Substitutions in a minibinder designed against Emiliania huxleyi ClpS

Target, a ClpS core domain-containing adaptor protein: MADAMPPRARAPTMDATSSARGELCSVLLMDDGFNMREYVARVLMMVCELSESEADRLMMQAHWEYSSVVGTWERPVAQHICDGLKQAGLHAAIQPESAIQTDSDEPS

Starting binder, a helical design of 65 residues: SLESVLKMVQAFMSFIFKNKIPVEEMEKDVKLKKDDLKKEVSEKEYKEAKKSLDFFAKSYKKLNQ

The predicted pose of the binder on its target:
């Protein structure tokens, strides 16, 4: 069987992006006092297709640091993942890569 | 309370996922859980629990295809 790749033609559903691949976005998981830790980890595994160890680490990071970057995807995929996390009852958001502050001017 | 019901539902769904329950059993277990909740909790609590259970069942099935 030949594995023909479909052409990467501009699809109408991708008009929100200004490039052929679309803008990269990070998905944030934010801590909350409601959801069980084990549940949060399982949602991450299920929605983001993370391994158990990755999901546990990211869940604990959100708990200790109040947020965790779950991953980075092109905007349409990132939005889909974020929506899935929200539908599962988690606090999630996307951040375009251009809006992320990776460095700070903090002393120390 | 709504919080208590949703946490119990979360524990139920986590058990299914952790024990890798086959999709057919998961669907039966989710149906039974929904039937039990409909009798035991308020309409508002049931509505919210059903949303979570339905989303879980769809996502679990998709992941395990």
């Amino acid at each position: 069987m030949a594995d023909a790749m479909p052409p990467r033609a501009r699809a109408p559903t991708m008009d929100a992006t200004s490039s052929a691949r679309g803008e990269l976005c990070s998905v944030l998981l934010m801590d909350d006092g409601f959801n069980m830790r084990e549940y949060v980890a399982r949602v991450l595994m299920m929605v983001c297709e993370l391994s158990e160890s990755e999901a546990d680490r990211l869940m604990m990071q959100a708990h200790w640091e109040y947020s965790s970057v779950v991953g980075t995807w092109e905007r349409p995929v990132a939005q889909h993942i974020c929506d899935g996390l929200k539908q599962a009852g988690l606090h999630a958001a996307i951040q375009p890569e251009s809006a992320i502050q990776t460095d700070s001017d903090e002393p120390s | 309370s709504l919080e208590s019901v949703l946490k119990m539902v979360q524990a139920f769904m986590s058990f299914i996922f952790k024990n890798k329950i086959p999709v057919e059993e998961m669907e039966k277990d989710v149906k039974l859980k929904k039937d039990d909740l409909k009798k035991e909790v308020s309409e508002k609590e049931y509505k919210e629990a059903k949303k979570s259970l339905d989303f879980f069942a769809k996502s679990y099935k998709k992941l395990n295809q």

The site examined on the target comprised the helical residues E38, Y39, R42, M45, M46, V47, G84, Q87 and A88 and the loop residues F34, N35, M36 and G89. All structures and binding effects came from computation, and none was measured. The starting binder could not be placed on the target with confidence. Each mutant was built from and compared with the parent, meaning the best design up to that point.

Mutant 1. Substituting E to D at position 3, in binder helix 1, was predicted to leave the binder about as sticky toward the target as before. The side chain became shorter but kept its negative charge. Neither design had a reliable placement, so no contacts could be compared. The starting design remained the parent.

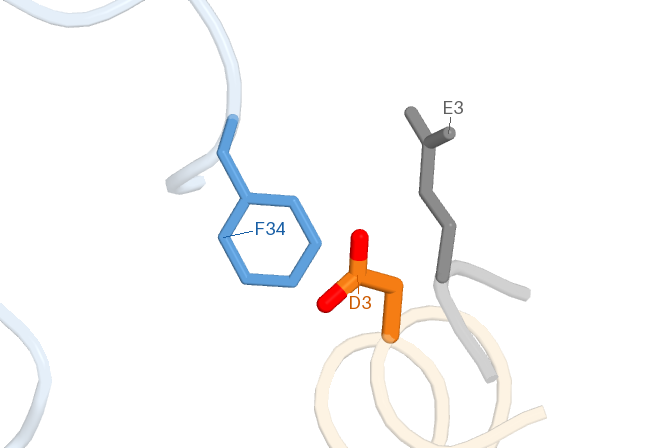
E to D at binder position 3 near target F34, with the old side chain gray, the new one orange and target residues blue. Each close-up shows one of several predicted models, with close polar atoms joined by dashes; some don't hold up in repeat predictions, and the text doesn't count them.

Mutant 2. The variant with F to D at position 17, in helix 1, was predicted to bind the target worse. A large aromatic ring gave way to a small carboxylate, which may have removed useful nonpolar surface. With both designs lacking a dependable placement, contacts could not confirm this. F17 was kept.

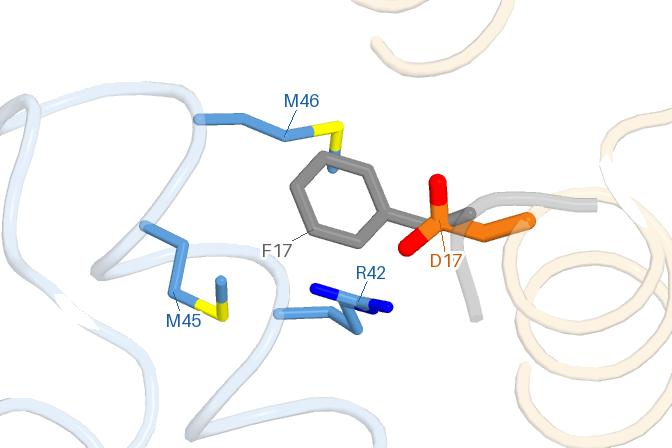
F to D at binder position 17, with target R42, M45 and M46.

Mutant 3. For this binder, L to H at position 63, in helix 3, was computed to help binding greatly. The binder now adopted a well-defined position, with H63 against target M46. A histidine ring can lie favorably against a methionine side chain, but leucine also suits methionine, so this contact did not readily explain the size of the gain. This mutant became the parent.

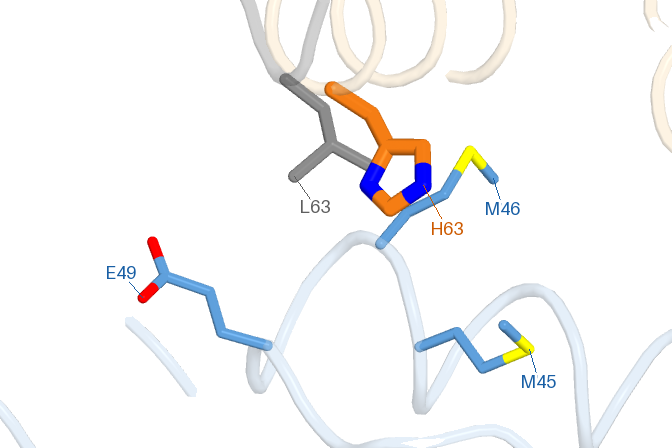
L to H at binder position 63, with target M45, M46 and E49.

Mutant 4. Introduced into helix 1, Q to R at position 10 was a large setback for predicted binding. In the parent, Q10 lay against target N35 and Y39 and hydrogen-bonded to N35 and the backbone of M36. The mutant could not be placed reliably. The glutamine amide both donates and accepts hydrogen bonds, whereas the longer, charged arginine side chain only donates, and it probably could not reproduce that arrangement. Q10 was kept.

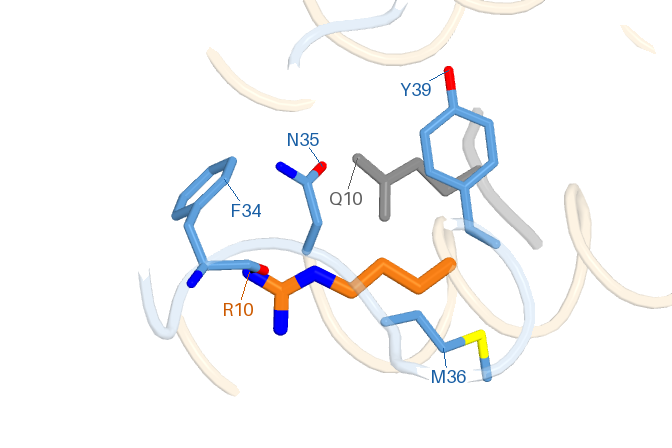
Q to R at binder position 10, with target F34, N35, M36 and Y39.

Mutant 5. In this binder, Q to Y at position 10, K to E at position 18 and S to V at position 59 together sharply reduced predicted binding. The docking became uncertain. Tyrosine replaced the hydrogen-bonding amide of Q10 with a bulky ring. Binder K18 had only grazed target E38 and R42, and binder S59 had rested on target M46. The loss of Q10 was a plausible cause, but the effects could not be separated. The parent was unchanged.

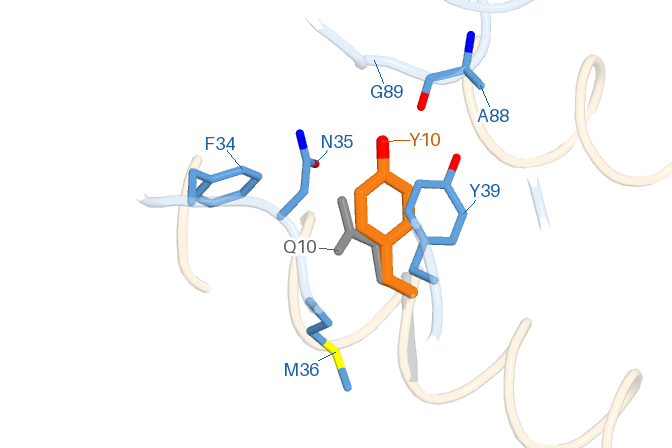
Q to Y at binder position 10, laid onto the parent's pose, with target F34, N35, M36, Y39, A88 and G89.

Mutant 6. Modeling suggested that, upon substitution of A to L at position 11 and F to H at position 55, the binder lost much of its affinity. No trustworthy complex emerged. Binder A11 had contacted target M36, where leucine may have been too large. F55, in helix 3, had covered target V47, G84, Q87 and A88, a mostly nonpolar surface probably less suited to histidine. Either substitution could have been responsible, and neither was kept.

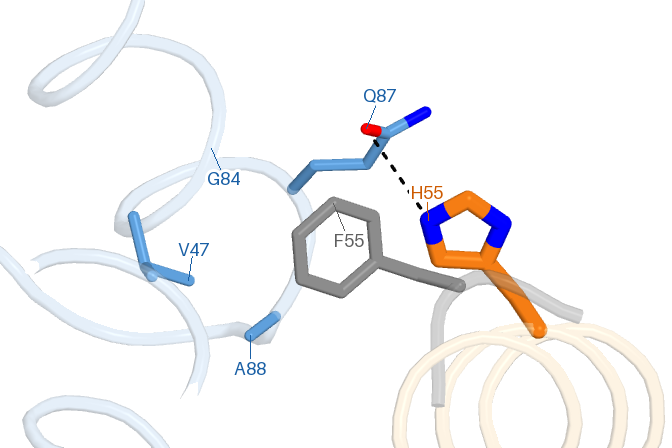
F to H at binder position 55, with target V47, G84, Q87 and A88.

Mutant 7. Combining Q to N at position 10 with D to E at position 35 made the binder far less sticky toward the target in the prediction. Its placement was no longer clear. Binder D35, in helix 2, had made no consistent target contact, which pointed to position 10 without proving it. Asparagine retains the amide but is one methylene shorter, and it may have fallen short of target N35 and the M36 backbone. The parent was retained.

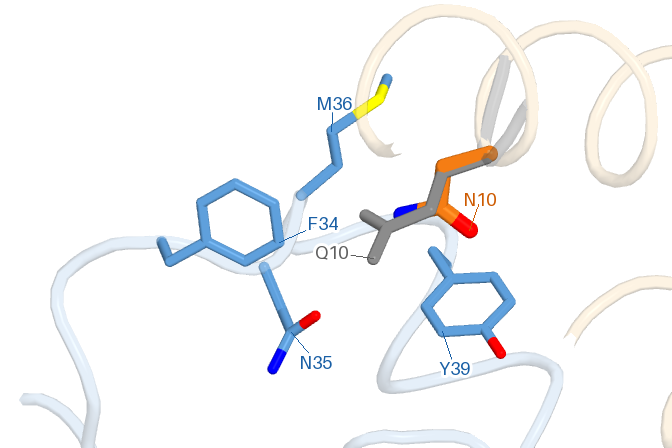
Q to N at binder position 10, laid onto the parent's pose, with target F34, N35, M36 and Y39.

Mutant 8. The variant carrying F to N at position 55 was expected to bind the target far worse. This substitution alone left the binder without a defined position. A small polar amide presumably could not replace the broad face that phenylalanine laid over target V47, G84, Q87 and A88. Exposed glycine and alanine let a ring approach a helix closely, which may explain why F55 suited this patch. F55 was kept.

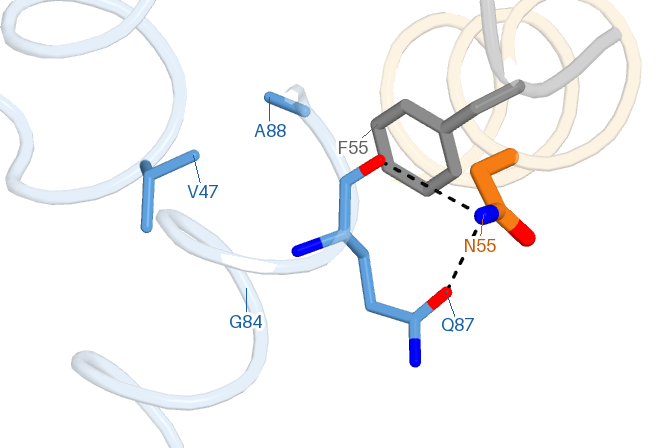
F to N at binder position 55, with target V47, G84, Q87 and A88.

Mutant 9. For this binder, E to K at position 3 together with S to L at position 59 helped predicted binding. K3 lay against target F34, as E3 had, despite the reversed charge. L59 kept the contact that serine had made with target M46 and also reached V47, while binder F55 lost its contact with V47. Leucine plausibly matched this nonpolar surface better than serine, although neither substitution was tested alone. Both were carried forward in the new parent.

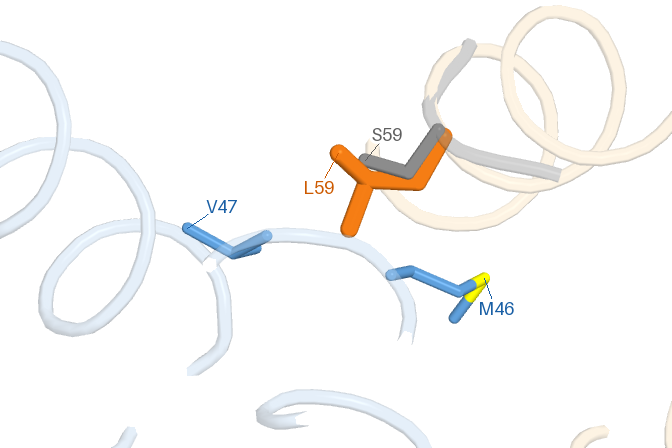
S to L at binder position 59, with target M46 and V47.

Mutant 10. Introduced together, A to Q at position 11 and F to A at position 56 were a major setback for computed binding. Q11 still touched target M36, but A56 did not maintain the contact of F56 with target M46. Helix 1 contacts also changed: binder F17 gained target Y39 and lost M45, and binder M13 lost Y39. Removing a ring from M46 and adding bulk beside M36 may both have disturbed the fit. Neither substitution was retained.

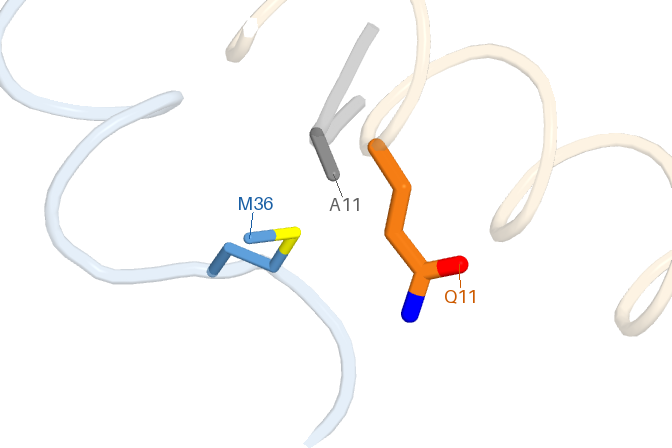
A to Q at binder position 11, with target M36.

Mutant 11. In helix 1, K to M at position 7, Q to S at position 10 and F to R at position 17 jointly reduced modeled binding by a wide margin. The binder could not be docked with confidence. In the parent, K7 had contacted target F34, and F17 had lain across target R42, M45 and M46. Serine was probably too short for the hydrogen bonds of Q10, and arginine at 17 would have brought positive charge near R42. Individual contributions were unresolved, and the parent stood.

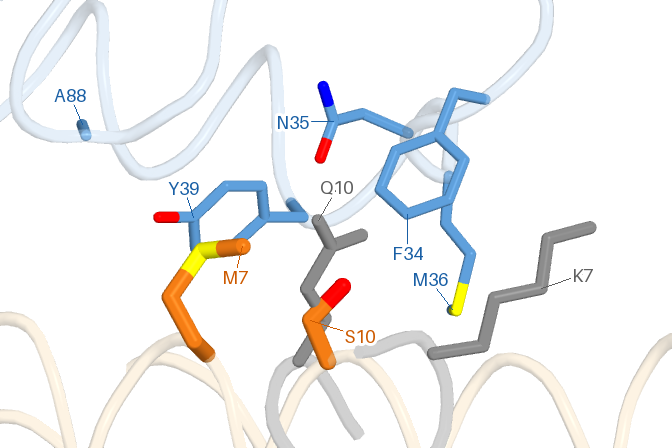
Q to S at binder position 10 and K to M at position 7, with target F34, N35, M36, Y39 and A88.

Mutant 12. Modeling suggested that, upon substitution of S to F at position 14, the binder lost a great deal of affinity. S14, in helix 1, had only brushed target E38 and Y39, whereas F14 pressed against target M36, E38 and R42. The added contact did not itself explain the loss. The ring may have crowded the helix or shielded the charges of E38 and R42 from water. S14 was kept.

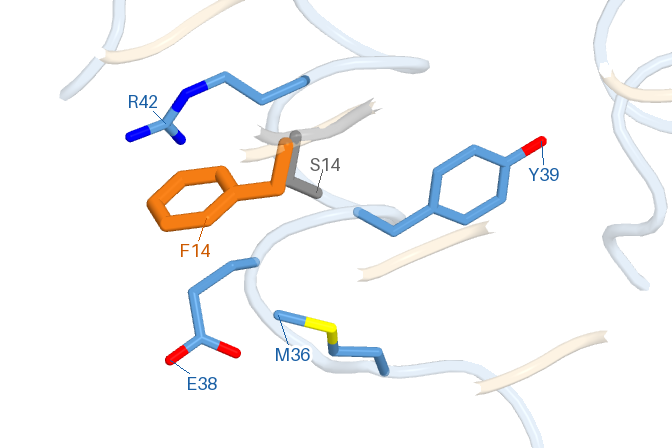
S to F at binder position 14, with target M36, E38, Y39 and R42.

Mutant 13. Substituting S to H at position 14, F to M at position 17 and H to F at position 63 was predicted to make the binder much less sticky toward the target. No reliable placement remained. Histidine again put a ring at position 14, methionine removed the flat face presented to target R42, M45 and M46, and phenylalanine removed the polar ring atoms beside M46. Any of these could have contributed, and none was adopted.

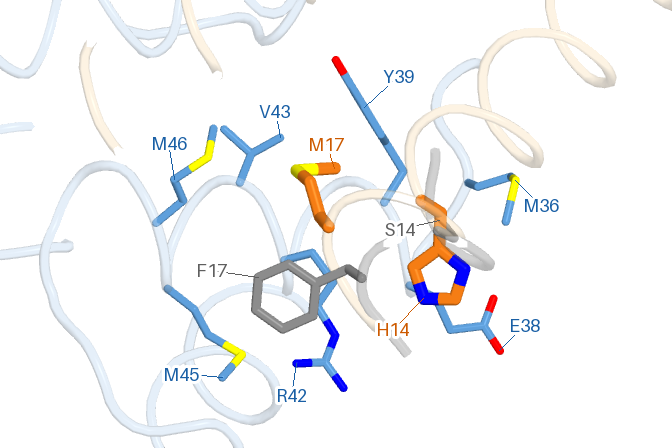
F to M at binder position 17 and S to H at position 14, with target M36, E38, Y39, R42, V43, M45 and M46.

Mutant 14. The variant with A to P at position 11 was computed to bind the target far worse. Alanine had rested against target M36, and with proline the complex became uncertain. Proline lacks the backbone NH needed for helical hydrogen bonding, so it probably distorted helix 1 immediately beside Q10. A11 was kept.

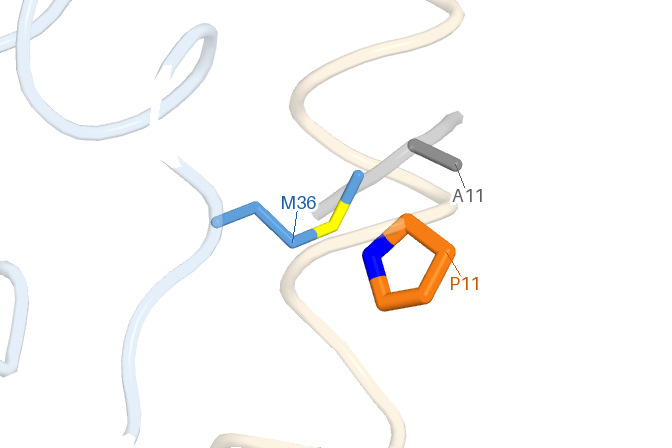
A to P at binder position 11, with target M36.

Mutant 15. For this binder, A to I at position 11 with M to E at position 13 strongly hindered predicted binding. The mutant had no dependable position on the target. Isoleucine added branched bulk where alanine had met target M36. Glutamate placed a charge where binder M13 had lain against the ring of target Y39. Both were plausible liabilities, but neither was isolated, and the parent was retained.

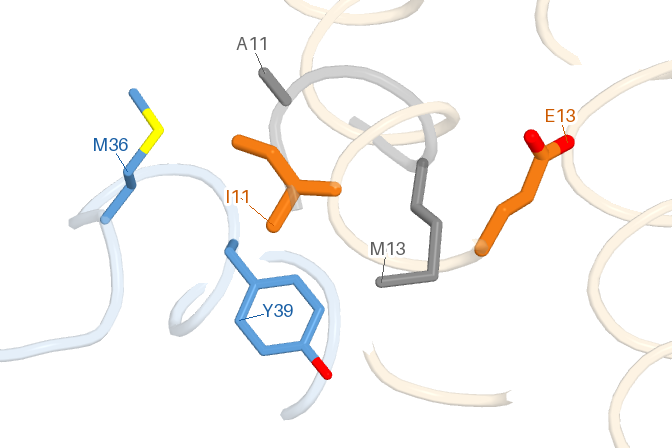
A to I at binder position 11 and M to E at position 13, with target M36 and Y39.

Mutant 16. Introduced as a set, Q to Y at position 10, F to M at position 17 and F to I at position 55 were a severe setback for modeled binding. The binding mode was left undefined. The set removed the amide bonded to target N35 and M36, the ring over R42, M45 and M46, and the ring over G84, Q87 and A88. The replacements at 17 and 55 were still nonpolar, but the simultaneous loss of Q10 prevented a judgment on them. The parent was unchanged.

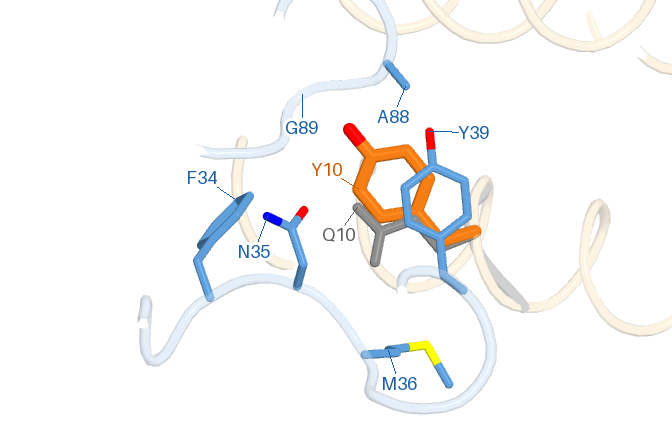
Q to Y at binder position 10, laid onto the parent's pose, with target F34, N35, M36, Y39, A88 and G89.

Mutant 17. In this binder, K to V at position 3, Q to M at position 10 and Y to W at position 60 greatly reduced expected binding. The mutant could not be positioned reliably. Binder K3 had contacted target F34, and binder Y60 had only skimmed target M46. Methionine approximates glutamine in length but cannot match its hydrogen bonding, which suggested, without isolating the effect, that size alone was insufficient at position 10. None of the substitutions was kept.

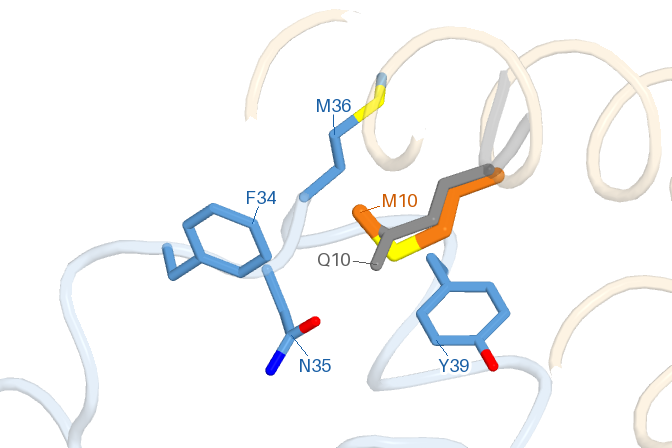
Q to M at binder position 10, laid onto the parent's pose, with target F34, N35, M36 and Y39.

Mutant 18. Modeling suggested that, upon substitution of M to E at position 13, F to T at position 55 and F to Y at position 56, the binder lost affinity heavily. Its placement became doubtful. Each substitution added polarity at a largely nonpolar contact: position 13 with target Y39, position 55 with target G84, Q87 and A88, and position 56 with target M46. Threonine at 55 was consistent with the earlier loss on asparagine, though the causes were confounded. The parent was retained.

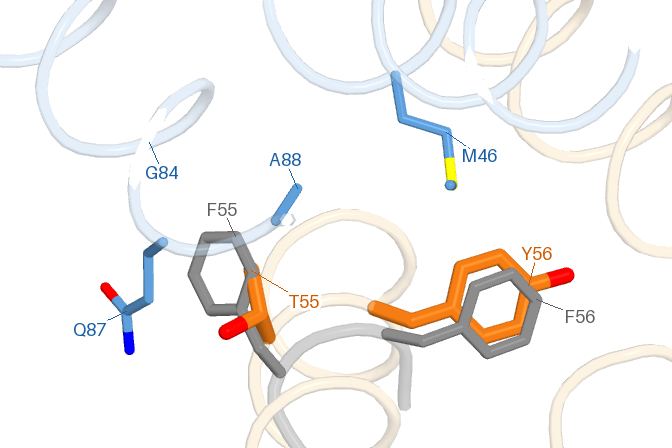
F to T at binder position 55 and F to Y at position 56, laid onto the parent's pose, with target M46, G84, Q87 and A88.

Mutant 19. Substituting M to A at position 8, L to A at position 32 and S to R at position 52 was predicted to make the binder stickier toward the target. Positions 8 and 32, in helices 1 and 2, made no consistent target contact before or after. S52, in helix 3, had made none either, but R52 reached target A88. Its long side chain may have extended the patch covered by F55, although indirect effects of the alanines could not be excluded. All three substitutions were carried forward.

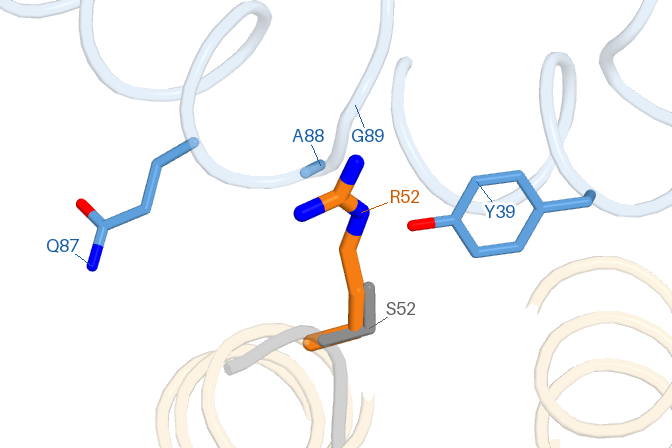
S to R at binder position 52, with target Y39, Q87, A88 and G89.

Mutant 19 was the best design overall, with a confidently modeled interface and far better predicted binding than the start. It differed from the start by K3, A8, A32, R52, L59 and H63.

Final binder: SLKSVLKAVQAFMSFIFKNKIPVEEMEKDVKAKKDDLKKEVSEKEYKEAKKRLDFFAKLYKKHNQ

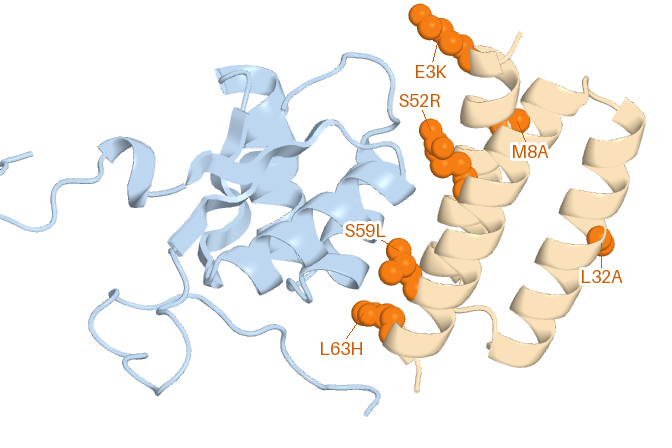
The final complex, with the target pale blue, the binder pale orange and side chains that differ from the start as orange spheres.

The predictions favored an interface carried by binder helices 1 and 3. In helix 1, they favored glutamine at position 10, hydrogen-bonded to target N35 and the M36 backbone; every mutant that replaced it fared far worse. Beside it, they favored small, helix-compatible residues, with A11 against target M36 and S14 against E38. M13 supplied nonpolar contact with target Y39, and F17 a ring across R42, M45 and M46. Binder K3, L6 and K7 lay against target F34, with K7 also hydrogen-bonding to its backbone.

In helix 3, the predictions favored phenylalanine at position 55 over target G84, Q87 and A88, with the long R52 also reaching A88. Target M46 was surrounded by the rings of binder F56, Y60 and H63 and by L59, which extended to V47. H63 gave the only gain attributable to a single substitution.

The clearest things to avoid, each predicted from a single substitution, were arginine at binder position 10, proline at 11, phenylalanine at 14, aspartate at 17 and asparagine at 55. Combined substitutions argued more tentatively against bulk at 11, negative charge at 13 and loss of the ring at 56.